Designing a minibinder against a DUF6922 domain-containing protein

The target is a DUF6922 domain-containing protein from unclassified Spirochaetota, possibly one domain of it: MLYNFSMDSWINNLSPELFWDVLQSEINPEKHERWLVERVLQRGRWEDWLLVRANYGKNRLRNLSPQLKLDPKAENFLKIYCGT

The starting minibinder is: ESLAEKLVKILKKNPGEKEKIFKKAILVFMAGKENLNYWLEKVSKGESPEKAFEEVKKKADITEKDVEGVEEMSEEDVMELGESLIKKIKKEQ

Here is the predicted structure of the unmutated complex.
């Protein structure tokens, strides 16, 4: 069975605790990119970050970085990772 | 002596401790660059990296969640992020 994309969506592998105020099934990683990255960096577990890193990649995260509204610790972490 | 030079020197003085030292440097920098400066000054003057880190934890915003997050990192990720930190602080000098 090659087509089970809804169960293979990487969003569904993120910690459910991140989605207390929204429907996890409605999150689109391209449309909600900024919100999702902010949420994971500020409230996520390391495993959540690994999923974000794997699915966006360093270049996309670096380009997104100036648009993010992050607390200082999350901002400093992302700056180290992106080399900015 | 620059911050980057201090960190590299500490790593050279502590062979086999690179991962542990990088974890501390990452945590301290995340809490604020001024905390990294403080920590590196203490270690460069002879304090152990561990003792100086405990002093930073008393005044900086370093939580148990922060520590747990870094401890969950693989050695490979710690080394990569640590090297990126060195490059970043060199660039800012």
């Amino acid at each position: 069975m090659l087509y089970n994309f809804s169960m293979d969506s990487w969003i569904n592998n993120l910690s459910p605790e991140l989605f207390w105020d929204v429907l996890q099934s409605e999150i689109n990683p391209e449309k909600h990119e900024r919100w999702l990255v902010e949420r994971v960096l500020q409230r996520g577990r390391w495993e959540d970050w690994l999923l974000v890193r794997a699915n966006y990649g360093k270049n996309r995260l670096r380009n997104l970085s100036p648009q993010l509204k992050l607390d200082p610790k999350a901002e400093n972490f992302l700056k180290i990772y992106c080399g900015t | 002596e620059s911050l980057a030079e201090k960190l590299v020197k500490i790593l050279k003085k502590n062979p086999g401790e690179k991962e542990k030292i990088f974890k501390k440097a990452i945590l301290v920098f995340m809490a604020g660059k001024e905390n990294l400066n403080y920590w590196l000054e203490k270690v460069s003057k002879g304090e152990s990296p561990e003792k100086a880190f405990e002093e930073v934890k008393k005044k900086a915003d370093i939580t148990e969640k922060d520590v747990e997050g870094v401890e969950e990192m693989s050695e490979e990720d710690v080394m990569e992020l640590g090297e990126s930190l060195i490059k970043k602080i060199k660039k800012e000098q």

All structures and all gains or losses in binding described here come from computation, and none has been checked by experiment.

1. The mutation M30F is predicted to be severely damaging relative to the template, meaning the best design so far, here the starting one. Met30, in binder helix 2, rests against target Phe77 and forms a backbone hydrogen bond to target Asn76. With phenylalanine, the binder can no longer be placed reliably on the target. Methionine is slender and flexible, and a rigid ring may not fit the same space.

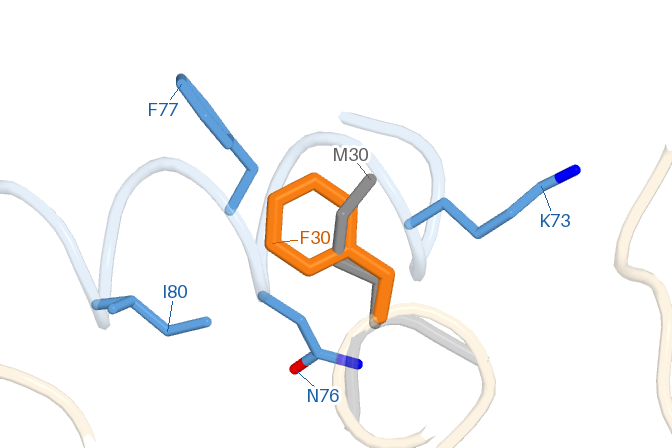
M30F laid onto the template's pose near target Lys73, Asn76, Phe77 and Ile80, with the old side chain gray, the new one orange and target residues blue. Each close-up shows one of several predicted models, with close polar atoms joined by dashes; a bond that most other predictions lack is treated as absent in the text.

2. With K65A, E72L and S84A together, predicted binding is reduced. In binder helix 5, Lys65 grazes target Gln42, Arg43 and Gly44, and Glu72 leans on target Trp46. Ser84, in helix 6, touches target Ile80 and hydrogen bonds to its backbone, a bond that an alanine side chain cannot make. That loss could matter, but the variant's position is uncertain and no single mutation can be blamed.

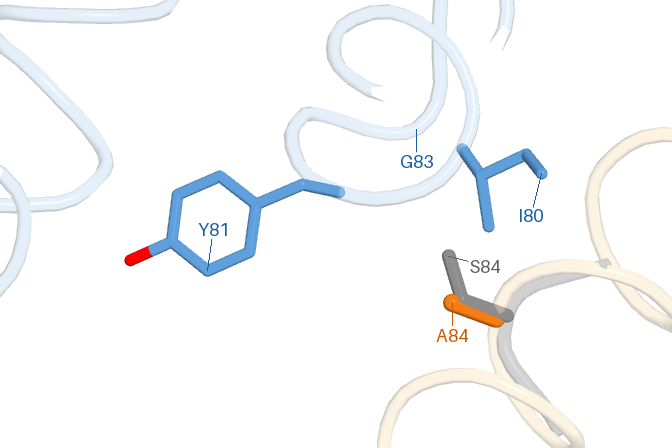
S84A beside target Ile80, Tyr81 and Gly83.

3. K65H leaves predicted binding essentially unchanged. Where the binder's lysine brushes target Gln42, Arg43 and Gly44, the shorter histidine brushes only Gly44. Neither side chain engages the target firmly, so there seems to be little to lose in the exchange. The template keeps Lys65.

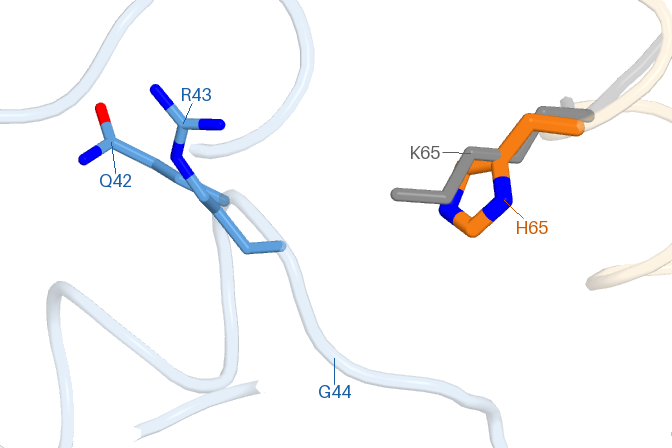
K65H with target Gln42, Arg43 and Gly44.

4. L85D is predicted to destabilize the complex greatly. Leu85, in binder helix 6, makes a hydrophobic contact with target Ile80, and the aspartate variant has no dependable binding arrangement. A carboxylate pays a high price for leaving water, and an isoleucine offers neither a charge nor a side-chain hydrogen bond in return. This is the likely source of the penalty.

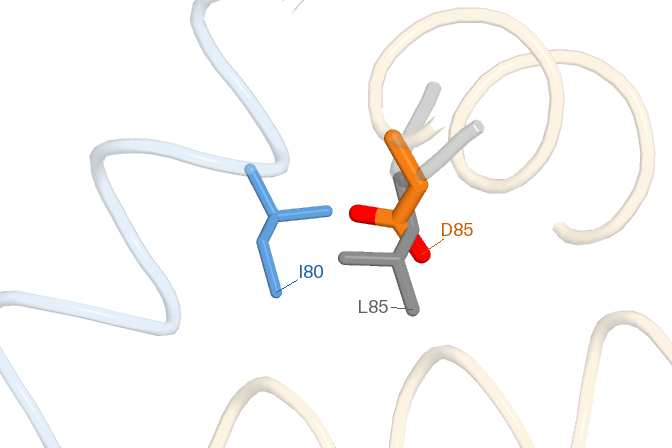
L85D next to target Ile80.

5. The M30Y variant is predicted to bind far worse. Tyrosine replaces the binder methionine that lies against target Phe77, and the model again fails to settle on a complex. Two aromatic residues now give the same result, which points to the bulk and stiffness of the ring more than to tyrosine's hydroxyl. A nearby aromatic on the target does not guarantee room for another.

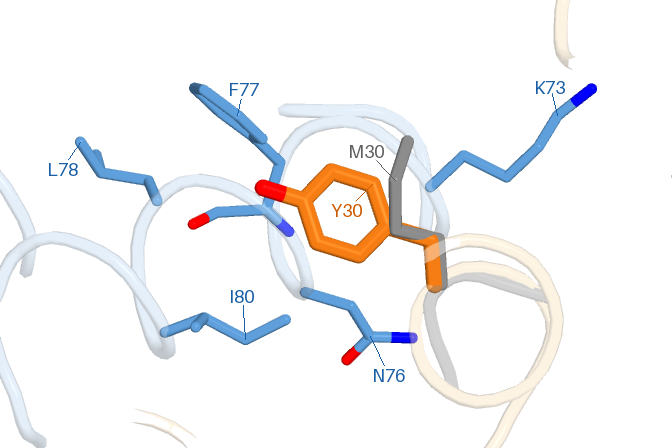
M30Y laid onto the template's pose among target Lys73, Asn76, Phe77, Leu78 and Ile80.

6. E72W is predicted to be tolerated, with no real gain. The binder's Glu72 sits against target Trp46, whereas the new tryptophan only skims it. One might expect the two indole rings to stack, but extra hydrophobic surface helps only if the backbone points it toward its partner, and here it apparently does not. Glu72 stays in the template.

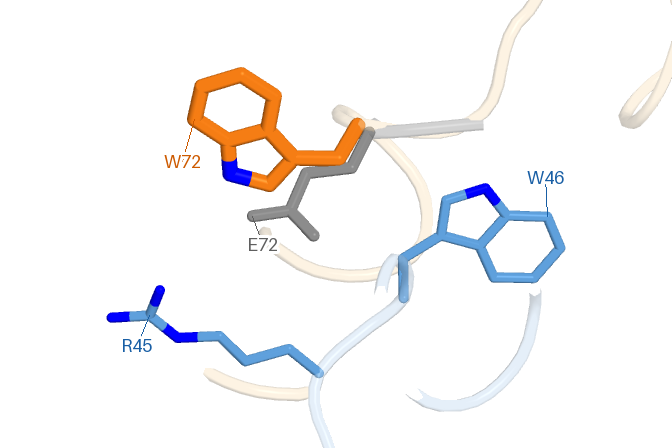
E72W near target Arg45 and Trp46.

7. Computed binding goes down with D66I. Asp66, in binder helix 5, lies along target Lys73 and forms a salt bridge with it. Isoleucine cannot pair with that charge, and its branching close to the backbone limits how it can lie against a neighbor. Either feature may contribute, but the modelled complex is too uncertain to show its new contacts.

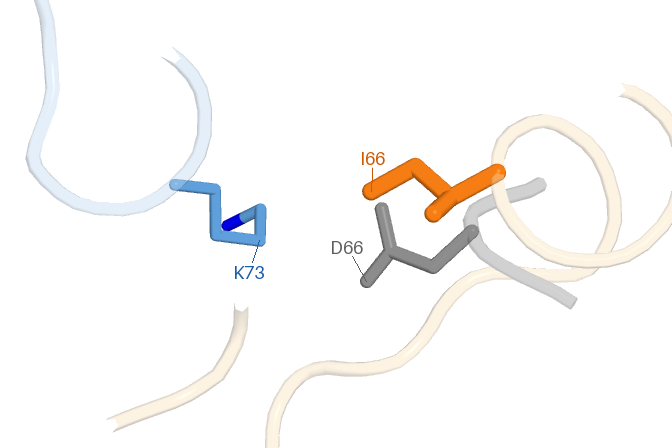
D66I beside target Lys73.

8. The combination of E72I, D77Y and L81F is predicted to be highly damaging. In the template, binder Glu72 and Asp77 both touch target Trp46, and Asp77 also forms a salt bridge with target Arg53. Leu81, in helix 6, nestles among target Phe77, Ile80 and Tyr81. No trustworthy placement emerges for the variant. Losing the charge pair and crowding the site with rings are both plausible causes, and this trial cannot separate them.

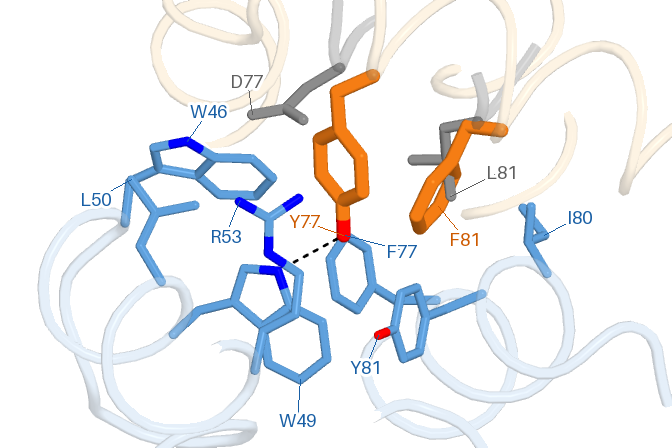
L81F and D77Y with target Trp46, Leu50, Arg53, Phe77, Ile80 and Tyr81.

9. K23R, E75A and D77E give a design that is predicted to bind worse. Binder Lys23, in helix 2, and Glu75, in helix 6, have no lasting contact with the target, while Asp77 meets target Trp46 and Arg53. Glutamate keeps the charge but carries it one carbon farther out, which could spoil the geometry. The variant's placement is unreliable, however, and the other mutations might act through the binder's own fold.

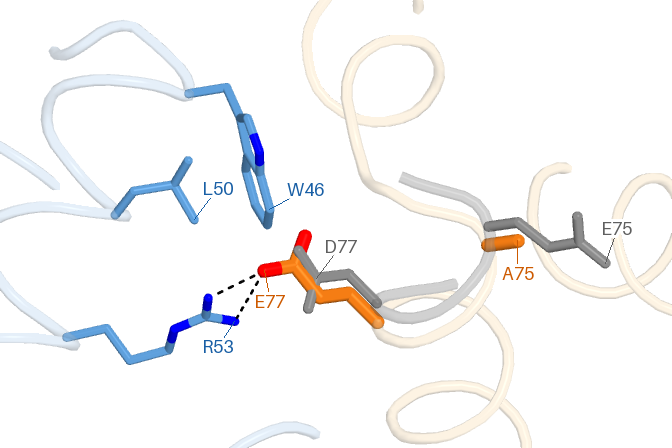
D77E and E75A, with target Trp46, Leu50 and Arg53.

10. Predicted binding is about the same with D66W. The binder gives up its salt bridge to target Lys73, but the tryptophan still lies against that lysine and also reaches target Ala74 and Phe77. Broader nonpolar contact appears to make up for the lost charge pair, something isoleucine presumably cannot supply. With no net gain, the template retains Asp66.

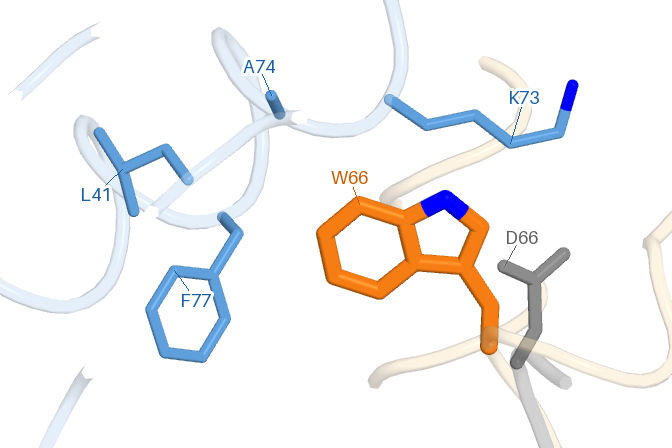
D66W among target Leu41, Lys73, Ala74 and Phe77.

11. Computed binding goes down sharply when D77Y, L81I and L85R are combined. All lie in binder helix 6. Tyrosine removes the charge that pairs with target Arg53, isoleucine reshapes the side chain facing target Phe77, Ile80 and Tyr81, and arginine brings a charge to the contact with Ile80. The model finds no convincing complex. The result agrees with a nonpolar preference at position 85, although any of these mutations could be responsible.

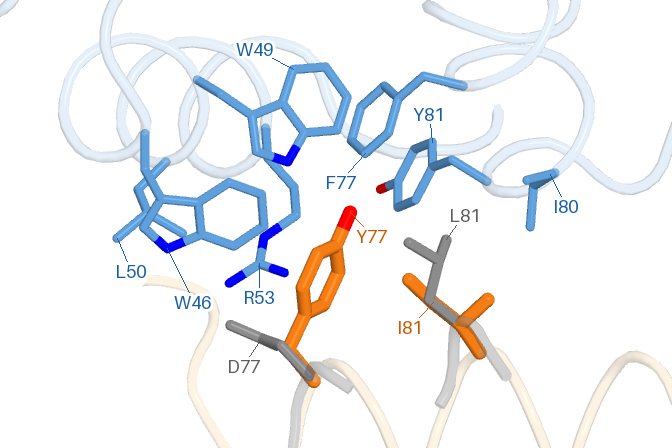
D77Y and L81I laid onto the template's pose near target Trp46, Arg53, Phe77, Ile80 and Tyr81.

12. F29M is predicted to be tolerated, neither helping nor hurting. Phe29, in binder helix 2, touches target Asn76 and Ile80 and makes a backbone hydrogen bond to Asn76. Methionine keeps only the Ile80 contact. Nearby, binder Lys88 gains contact with Ile80 while Ser84 no longer presses against it. Covering Ile80 may be the main job of position 29, and either side chain can do it. The template keeps Phe29.

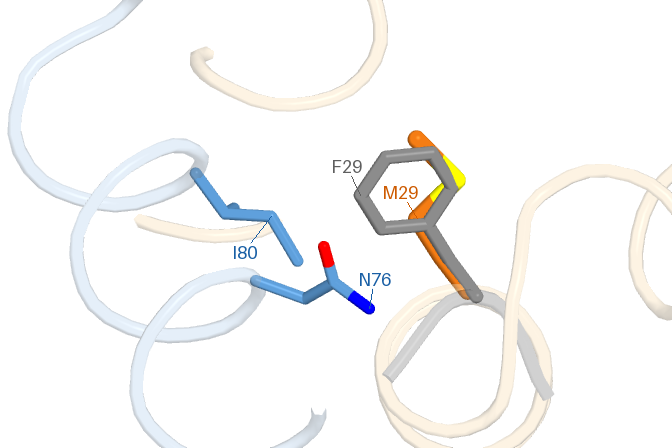
F29M with target Asn76 and Ile80.

13. K88L is predicted to stabilize the complex substantially. Lys88, in binder helix 6, lies against target Lys79 and hydrogen bonds to the backbone of target Thr84. Leucine gives up that bond but makes close contact with Lys79, Ile80 and Thr84, while binder Leu81 loses touch with target Phe77. The gain probably comes from extending the hydrophobic cover over Ile80, and perhaps from removing a positive charge beside Lys79, whose carbon chain suits a nonpolar neighbor. This variant becomes the template.

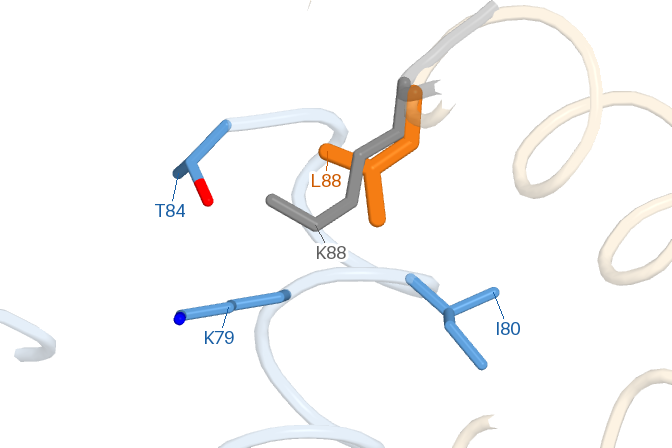
K88L beside target Lys79, Ile80 and Thr84.

14. With K42Q, V67L and E72S, predicted binding is improved. Binder positions 42, in helix 3, and 67, in helix 5, make no persistent target contact before or after. In the template, Glu72 touches target Trp46 but also sits near the negative charge of target Glu47. Serine keeps the Trp46 contact without that repulsion, and binder Lys65 now hydrogen bonds to the backbone of target Arg43 and Gly44. Charge relief may help, yet E72W also removes the charge and shows no predicted gain, so the credit belongs to the group. All three mutations are carried forward.

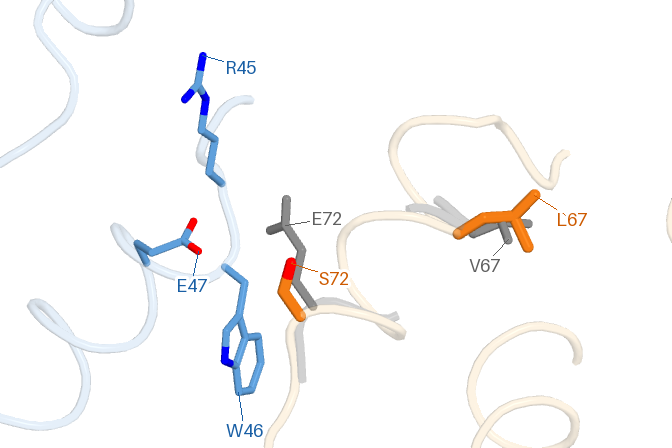
E72S and V67L, with target Arg45, Trp46 and Glu47.

15. K65H, made on the new template, again leaves predicted binding unchanged. Binder Lys65 now has hydrogen bonds to the backbone of target Arg43 and Gly44, and histidine retains only the one to Gly44. The bond to Arg43 therefore seems to be worth little, as is common for hydrogen bonds that compete with water. Lys65 remains.

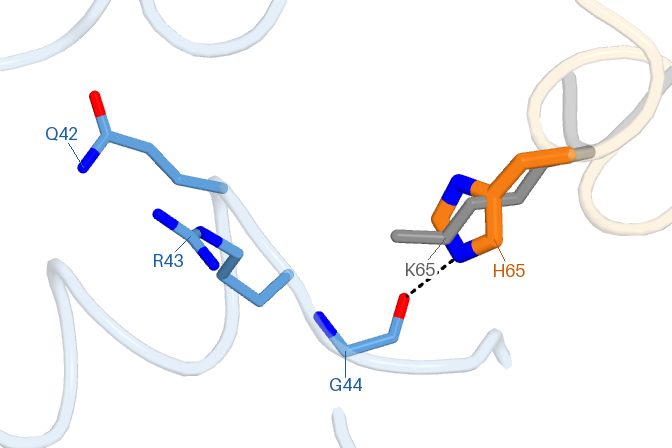
K65H near target Gln42, Arg43 and Gly44.

16. S84F is predicted to be damaging. The binder's serine hydrogen bonds to the backbone of target Ile80, whereas phenylalanine simply rests on Ile80 and Tyr81. Binder Leu81 regains target Phe77, but Leu88 loses target Thr84, and a salt bridge between binder Glu80 and target Lys58 disappears. The ring seems to cost a useful polar anchor and to disturb the seating of helix 6. Ser84 is kept.

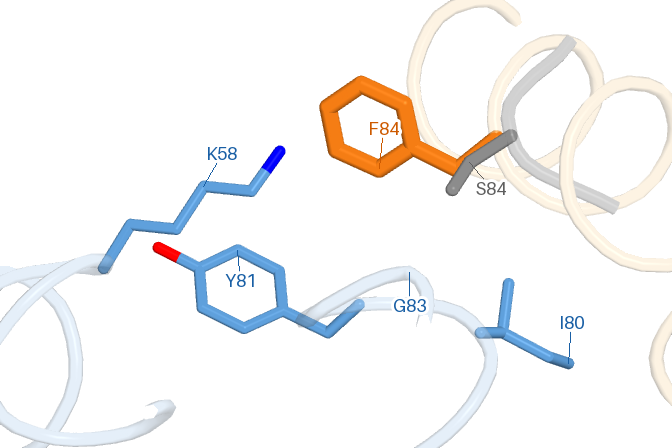
S84F with target Lys58, Ile80, Tyr81 and Gly83.

17. G69F is predicted to be advantageous. Gly69, in binder helix 5, has no side chain and hardly reaches target Trp46. Phenylalanine contacts target Arg45, Trp46 and Phe77, apparently filling vacant space in an aromatic patch, and it may also steady the helix. Binder Lys65 gains contact with target Arg43, and Leu81 with Trp46. These gains seem to outweigh the loss of the salt bridge from binder Glu80 to target Lys58 and of a hydrogen bond from binder Lys91 to the backbone of target Gly83. The mutation is kept.

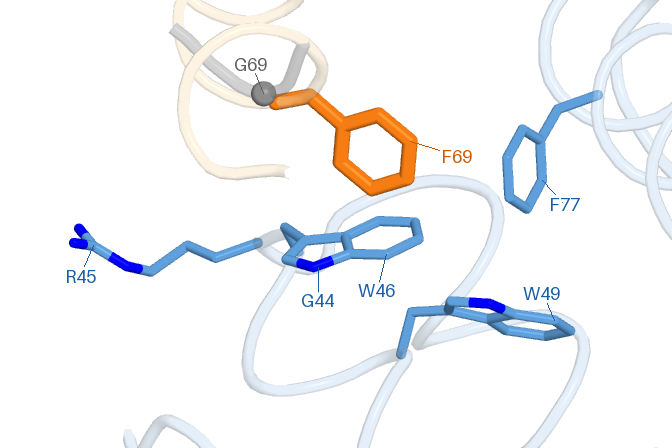
G69F among target Gly44, Arg45, Trp46, Trp49 and Phe77.

The best design overall carries K42Q, V67L, G69F, E72S and K88L. It is predicted to bind far better than the starting design, and its interface is modelled with confidence.

Its sequence is: ESLAEKLVKILKKNPGEKEKIFKKAILVFMAGKENLNYWLEQVSKGESPEKAFEEVKKKADITEKDLEFVESMSEEDVMELGESLIKLIKKEQ

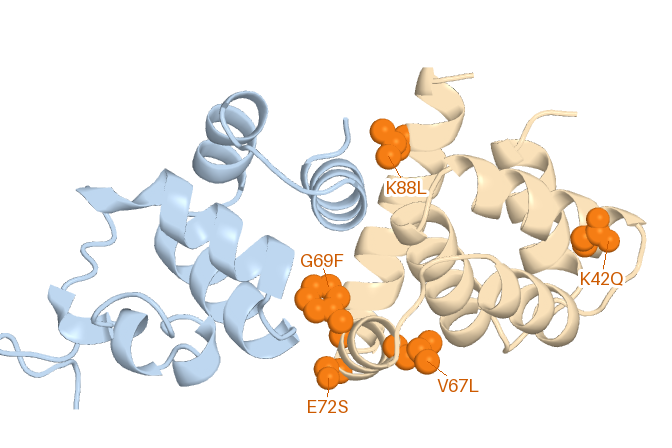
The whole final complex, with the target pale blue, the binder pale orange and side chains that differ from the start shown as orange spheres.

The predictions favor a binder that covers the target's hydrophobic surface at Trp46, Phe77, Ile80 and Tyr81 with well-fitted side chains. Around target Ile80, that means leucines at binder positions 81, 85 and 88, with phenylalanine or methionine at 29. Target Phe77 is suited by a flexible methionine at 30 and a phenylalanine at 69, which also joins binder Ser72, Met73, Asp77 and Leu81 around target Trp46.

Polar contacts complete the modelled interface. Binder Ser84 hydrogen bonds to the backbone of target Ile80, and the backbone at binder positions 29 and 30 bonds to target Asn76. Binder Asp77 pairs with target Arg53, and Asp61 and Asp66 with target Lys73, although tryptophan can stand in at 66. Position 65 accepts lysine or histidine, and a small neutral residue at 72 fits beside target Glu47, though its own benefit is not isolated.

The predictions argue against aromatic rings at binder position 30, phenylalanine at 84, isoleucine at 66 and a charge, particularly aspartate, at 85. Replacing Asp77 or Leu81 also looks risky, but that evidence comes only from combined mutations. Added bulk is favored where it fills open space against the target, and disfavored where it seems to crowd an existing contact or displace a polar anchor.